The starting design was a 63-residue minibinder that laid two helices and their connecting loop against the ribonuclease VapC from Mobiluncus.

Target sequence: MKYLLDANVLIAVSSDTHPDHEKALTWIRKGGDFLICPIAQGALVRYFLQVGHPIETARNYLLQLSSFEGCTTITDDLTYDNANLEGITGHKQVTDVYLAELAKHQEALLATLDQKIALLRPDLVFLVS

Starting design: MSRRERLALLRKKEKRMERFLAYLLRRSARSPRGRRYASPGIGFLVFLYERYKELIEEAEREQ

This is the structural model for those sequences.
Amino acid sequence: MKYLLDANVLIAVSSDTHPDHEKALTWIRKGGDFLICPIAQGALVRYFLQVGHPIETARNYLLQLSSFEGCTTITDDLTYDNANLEGITGHKQVTDVYLAELAKHQEALLATLDQKIALLRPDLVFLVS
Amino acid sequence: MSRRERLALLRKKEKRMERFLAYLLRRSARSPRGRRYASPGIGFLVFLYERYKELIEEAEREQ
């Protein structure tokens, strides 16, 4: 099964002290084909800077992920006007629903720790638990 | 790709990962904030590093 990794999964697995670190890492260890999009890469870069790493370290981390055969870097090749955004009522839901639609576009599920998006689009989302 | 080429590629990726892990560990040891926030990705990168070792062992066994 292919999984587009939500930023919250990537951050959780990428931080040894994150409350969901062991949950995310345990799930990742089960294997699968993982997809990483530029939105999630941007979130990782911001996270690395926030915790005190220089930009070069953040870029090197992304390169390690993209070089691994189980991880594929994809493009955001779905435009928002072609994504199904029906049912969104709040501005904070837009990115999450777009990511679920991008996952569908890649014949994958959006893997997330966020229960709200999993309930909103259960057809497109895998809740890491 | 031939087995030799695949092994060479996997070993290069393994060494690159090992060097990056060593860098992250040194950085965490030097920074009080690094310790408090934990070094990003050590657990995940160790998992990926172990996967390279497994792939190398598999490729070596195909003799």

The binder's first helix ran along the target helix bearing Thr57, Tyr61 and Gln64, with binder Phe20 resting against all three. The loop placed binder Pro40 against target Tyr47, Phe48 and His53, and the backbone just beyond it hydrogen-bonded to target Ser14 and Asp16. The second helix covered a largely nonpolar patch including target Val13, Ile28, Leu65 and Phe68. Salt bridges joined binder Arg6 to target Glu69 and binder Glu50 to target Arg29.

All structures and effects described here were computed, with predicted complexes judged at their interface, and none was measured. Each mutant was compared with the parent, meaning the best design up to that point.

The first mutant carried F44L, in the second helix, where the binder's Phe44 had packed against target Val13, Ile28 and Leu65. The modelled interface improved. Leucine kept Val13 and touched target Leu25 in place of the other two, while the backbone of binder Ile42 gained a hydrogen bond to target Asp16. The smaller side chain may have let the start of the helix settle more favorably. This mutant became the parent.

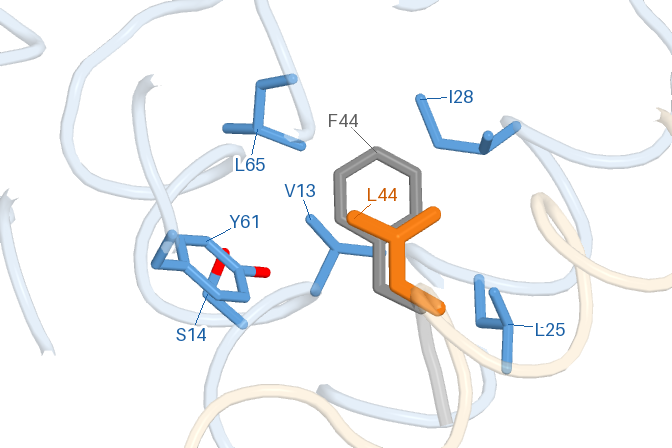
F44L is shown among target Val13, Leu25, Ile28 and Leu65, with the old side chain in gray, the new one in orange and target residues in blue. Only one of the repeated predictions is pictured each time, with dashes for its possible hydrogen bonds; the description keeps to bonds found in a majority of the models.

S39R changed a loop serine that only grazed target Ser14, Ser15, Asp16 and His53. Predicted binding stayed about the same, and the parent was kept. Arginine brushed the first three but formed no salt bridge with Asp16, and the new backbone bond from binder Ile42 disappeared. Placing a positive charge near an acidic residue does not ensure that they will pair.

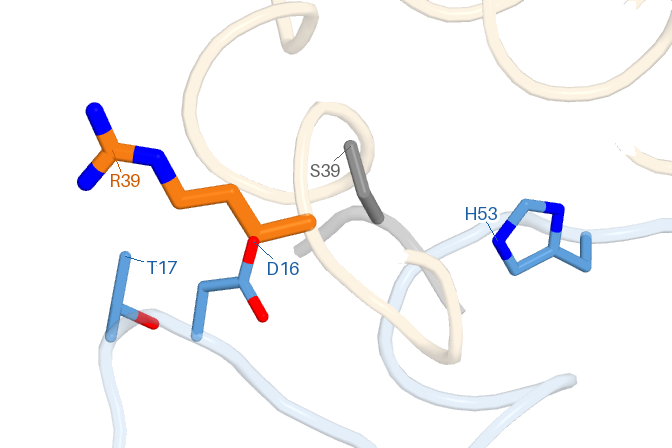
S39R is shown beside target Asp16, Thr17 and His53.

In the second helix, Y52M replaced a tyrosine that lay against target Phe68. The edit was predicted to be harmful and was dropped. Methionine lost Phe68 and made only faint contact with target Ser67. Its flexible chain probably could not reproduce the particular fit of tyrosine.

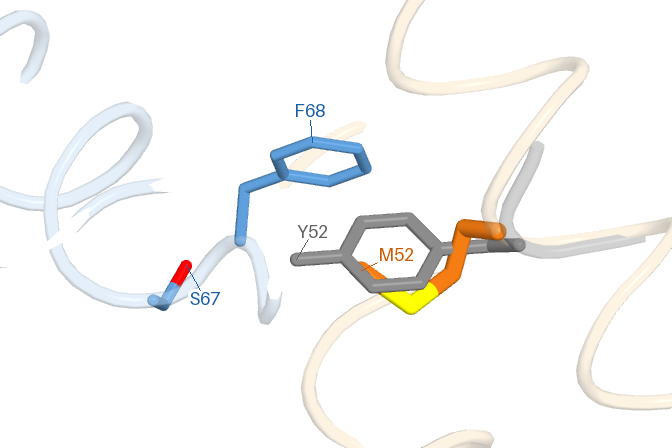
Y52M appears with target Ser67 and Phe68.

R16S shortened a side chain in the first helix, where binder Arg16 had hydrogen-bonded to target Ser67. Predicted binding was stronger. Serine bonded to target Gln64 instead. A short side chain gives up less freedom than arginine when held in a hydrogen bond, which may explain the benefit. The parent now carried F44L+R16S.

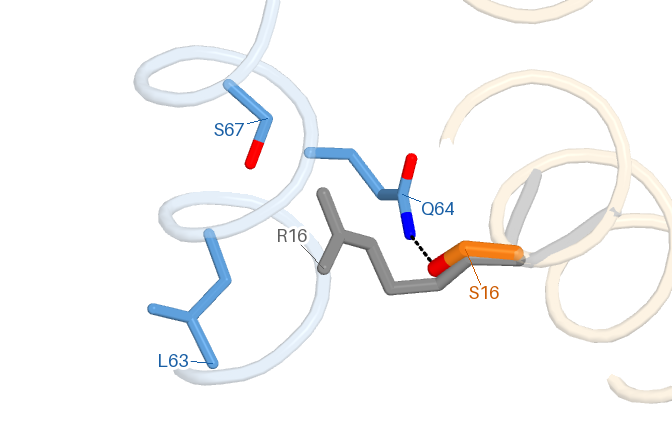
R16S is drawn near target Leu63, Gln64 and Ser67.

Binder Arg51, another residue leaning on target Phe68, was the site of R51Q. This edit was predicted to be harmless, though it offered no gain and was not adopted. Glutamine touched the same ring, suggesting that the contact did not depend on a positive charge.

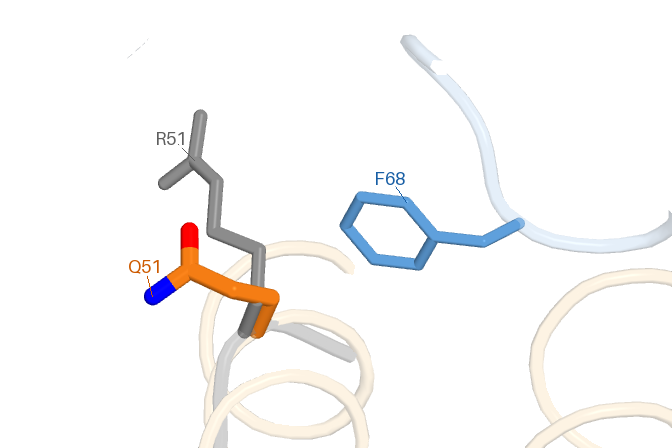
R51Q is shown next to target Phe68.

M17N put a small amide in the first helix, where methionine had packed against target Gln64. The modelled interface deteriorated, so the methionine stayed. Asn17 made a backbone hydrogen bond with Gln64 but no longer packed on it, and binder Ile42 lost its bond to target Asp16. Although the second helix picked up other contacts, they apparently did not make up for these losses.

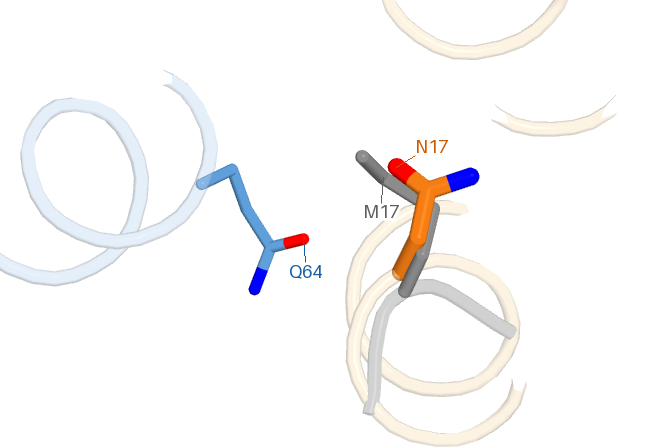
M17N is shown against target Gln64.

One turn along, F20V replaced the ring that spanned target Asn60, Tyr61 and Gln64 in the parent. The result was a large predicted loss, and the edit was discarded. The mutant could not be placed on the target with confidence, so its contacts cannot be described. Valine is much shorter than phenylalanine and less suited to a helix, and it probably left this broad surface poorly covered.

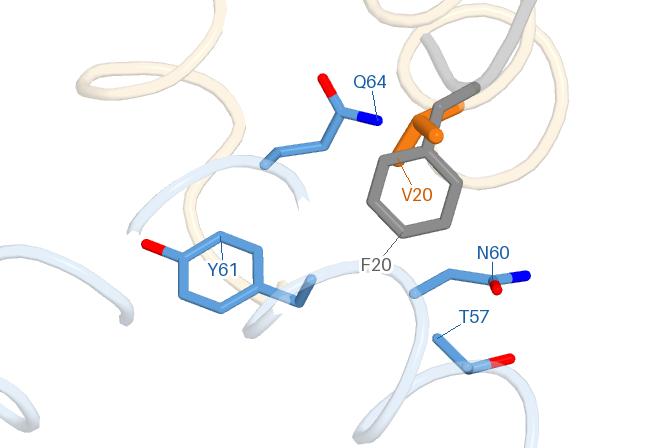
F20V appears with target Thr57, Asn60, Tyr61 and Gln64.

Y52W returned to the binder tyrosine resting on target Phe68, this time with a larger ring system. Predicted binding was much weaker, and the parent stood. Tryptophan still packed against Phe68 and also reached target Glu69, so the contacts alone do not explain the drop. Its bulk may have been hard to accommodate.

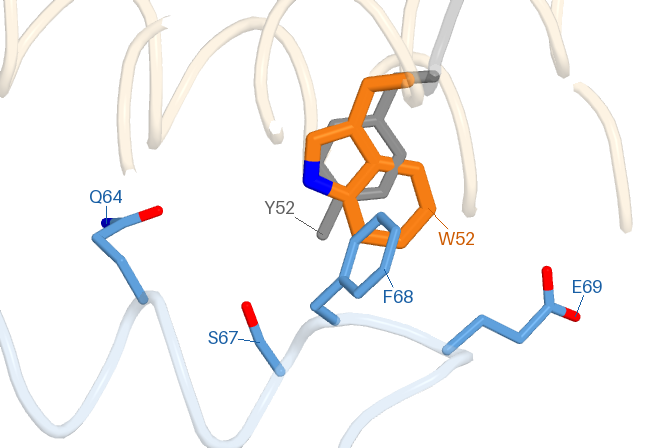
Y52W is drawn with target Gln64, Ser67, Phe68 and Glu69.

L25E introduced a negative charge in the first helix at the binder's own Leu25, which had no consistent contact with the target. The modelled interface was essentially unchanged, and the edit was left behind. Glutamate also stayed clear of the target, which is probably why such a different side chain was tolerated.

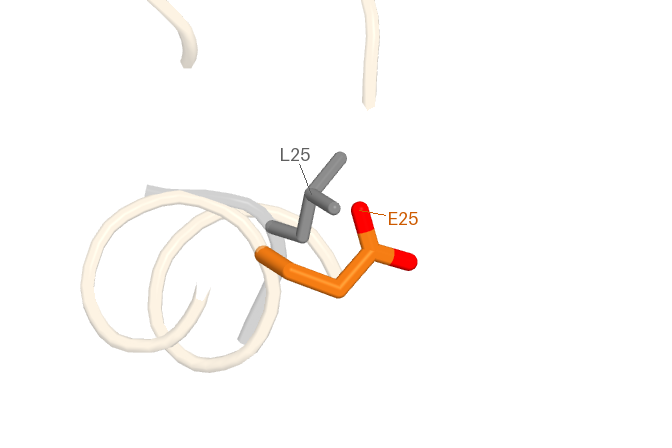
L25E is shown with no target residue close enough to be drawn.

L10K added a positive charge earlier in the same helix, where binder Leu10 only brushed target Glu69. Predicted binding fell sharply, and the leucine was retained. No reliable bound arrangement emerged, and the faint original contact does not account for that. Leucine may help hold the binder's helices together, a job for which lysine would be poorly suited.

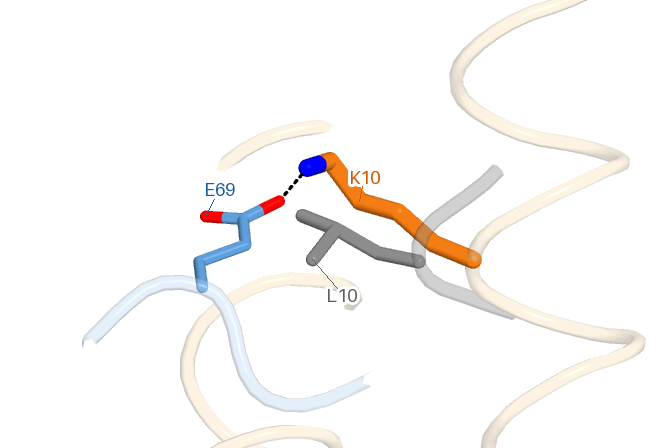
L10K is shown near target Glu69.

In the loop, P40V replaced a proline that sat against target Phe48 and His53 in the parent. The edit was predicted to be helpful. Valine kept both contacts, reached target Tyr47 and made a backbone hydrogen bond to target Asp16. Binder Gly41 also gained a backbone bond to Asp16, and binder Ile42 packed against that residue.

Proline has no backbone NH to donate, whereas valine has one and still offers a compact nonpolar side chain. The exchange probably let the turn wrap more fully around the aspartate, which suits the free NH groups at the start of a helix. The parent became F44L+R16S+P40V.

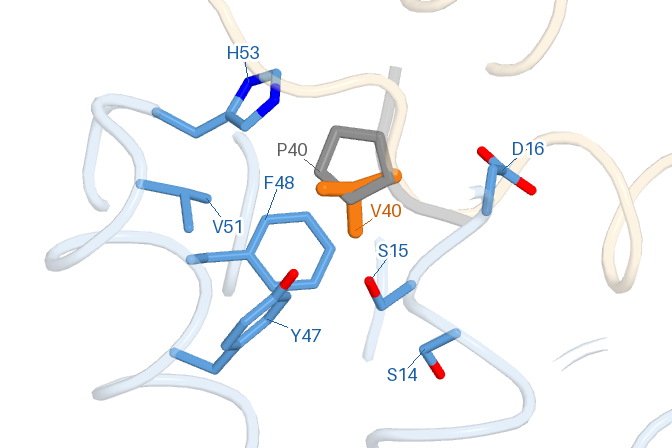
P40V is shown among target Asp16, Tyr47, Phe48, Val51 and His53.

F47Y added a hydroxyl to binder Phe47, whose ring lay on target Ile28 and Arg29. There was no clear predicted gain or loss, so the parent remained. Tyrosine made the same contacts, and a salt bridge formed between binder Glu50 and target Arg29 without evident benefit. The ring common to both residues seemed sufficient here.

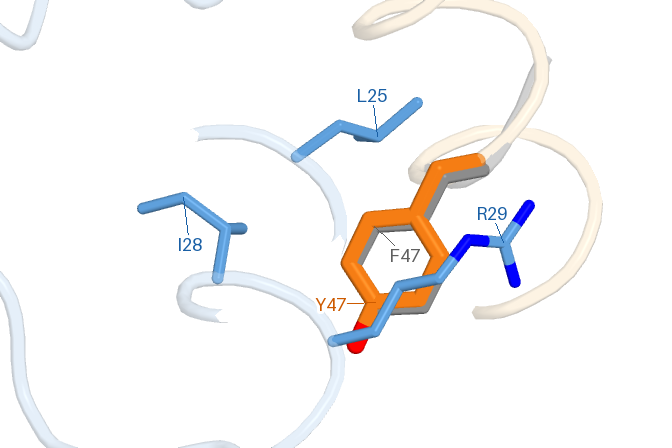
F47Y appears beside target Leu25, Ile28 and Arg29.

I42N altered the start of the second helix, where isoleucine both packed against target Asp16 and bonded to it through the backbone. Predicted binding weakened, and the edit was set aside. Asparagine preserved both interactions, but binder Val40 lost target Tyr47 and binder Gly41 lost its bond to Asp16. Isoleucine may therefore help shape the neighboring turn.

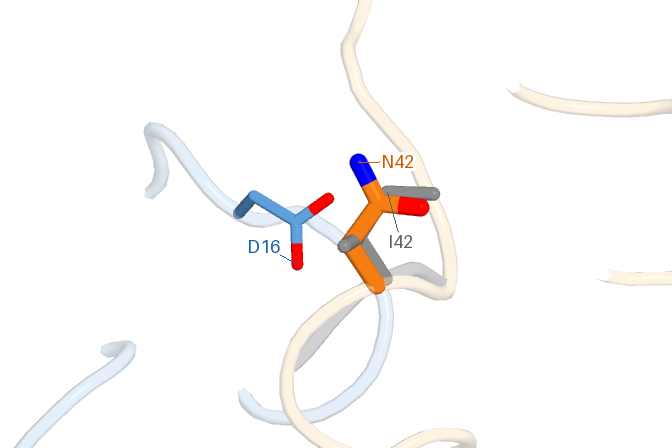
I42N is shown with target Asp16.

I42Y put an aromatic ring in place of that same isoleucine, with its packing and backbone bond to target Asp16. This too gave a predicted loss and was not kept. Tyrosine scarcely reached Asp16, and the loop's contacts shifted: binder Ser39 lost its bond to Asp16 and binder Ala38 let go of target Val51 and His53, although binder Tyr37 and Val40 found new contacts. Both replacements disturbed the loop, suggesting that isoleucine's branched, nonpolar shape supported it.

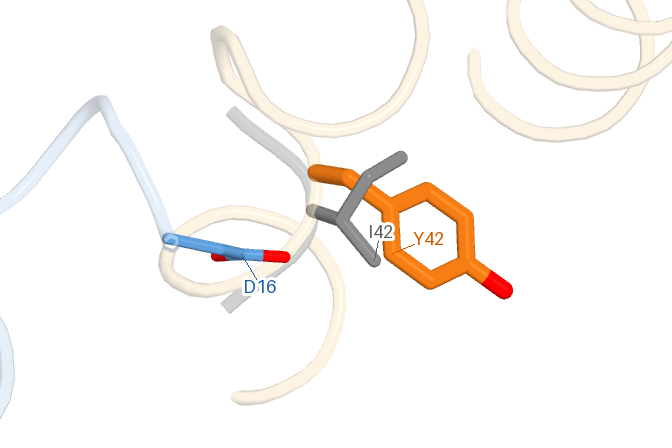
I42Y is drawn next to target Asp16.

L48F enlarged binder Leu48, a second-helix residue in contact with target Phe68. Predicted binding held level, and the parent was unchanged. The new ring kept Phe68 and extended to target Leu65, and binder Glu50 again paired with target Arg29. The site appeared to accept either hydrophobic side chain, with no reward for the added contact.

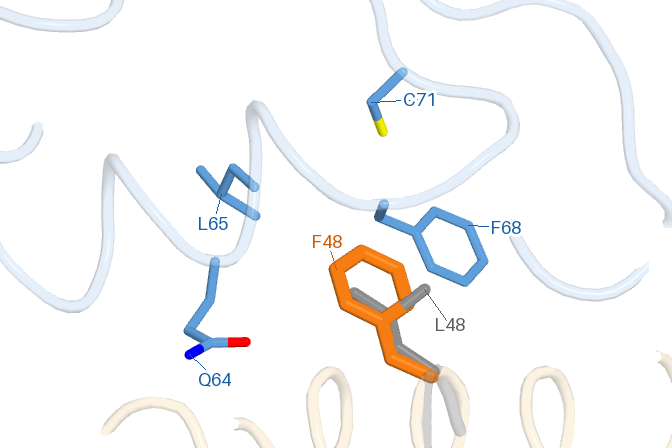
L48F is shown among target Gln64, Leu65, Phe68 and Cys71.

Y52F removed just the hydroxyl from the binder tyrosine that packed on target Phe68. The modelled interface got worse, so tyrosine stayed. Phenylalanine still touched Phe68, but contacts shifted far away, with binder Val40 losing target Asp16 and His53 and binder Arg27 losing target Pro54. Taken with the methionine and tryptophan mutants, this suggests that both ring size and the hydroxyl mattered, although no bond from that hydroxyl to the target was seen.

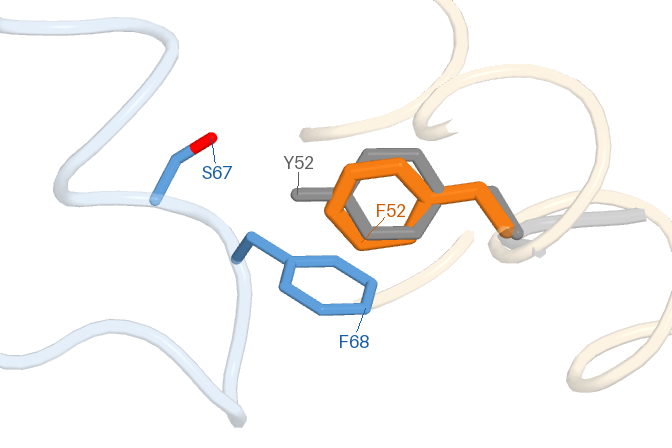
Y52F appears with target Ser67 and Phe68.

F20N placed a polar side chain where the binder's phenylalanine now covered target Thr57, Asn60, Tyr61 and Gln64. Predicted binding was weaker, and the edit was rejected. Asparagine barely reached Gln64, and binder Lys13, Ser16 and Tyr23 all lost their hydrogen bonds to the target. New polar contacts from binder Arg35 and Tyr37 did not compensate. As with valine, the smaller residue probably failed to anchor the first helix.

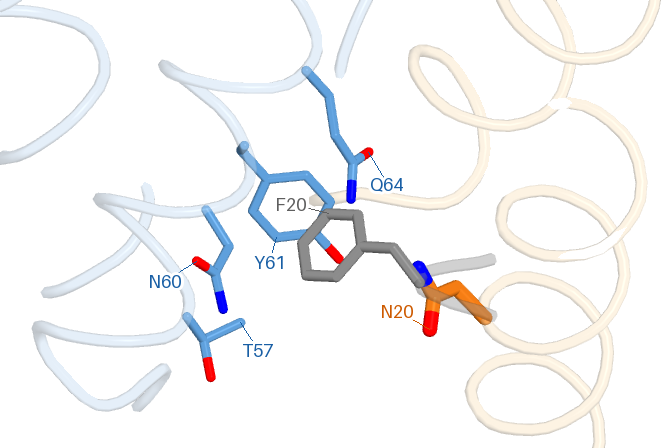
F20N is drawn against target Thr57, Asn60, Tyr61 and Gln64.

The best design overall was F44L+R16S+P40V. Its interface was modelled with confidence, and its predicted binding was much stronger than that of the starting design.

Final design: MSRRERLALLRKKEKSMERFLAYLLRRSARSPRGRRYASVGIGLLVFLYERYKELIEEAEREQ

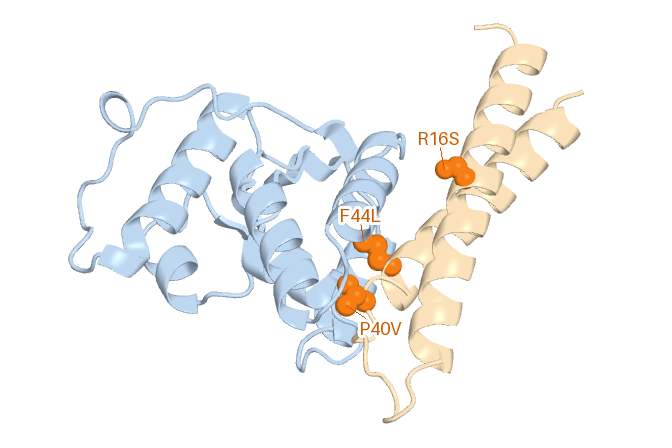
The final complex is shown with the target in pale blue, the binder in pale orange and the side chains changed by F44L+R16S+P40V as orange spheres.

Against this target, the predictions favored a binder holding three regions. Along target Thr57, Asn60, Tyr61 and Gln64, they favored the large ring of binder Phe20, supported by methionine at 17 and a short hydrogen-bonding serine at 16. Around target Asp16, they favored a run of backbone hydrogen bonds from binder positions 39 to 43, with valine at 40 facing target Tyr47, Phe48 and His53, and isoleucine at 42. On the nonpolar patch, they favored leucine over phenylalanine at binder position 44, beside target Val13, and tyrosine at 52, against target Phe68.

Binder positions 25, 39, 47, 48 and 51 each tolerated the one alternative tried. The predictions argued against small side chains at 20, asparagine at 17, asparagine or tyrosine at 42, methionine, tryptophan or phenylalanine at 52, and lysine at 10, even though the leucine there hardly touched the target.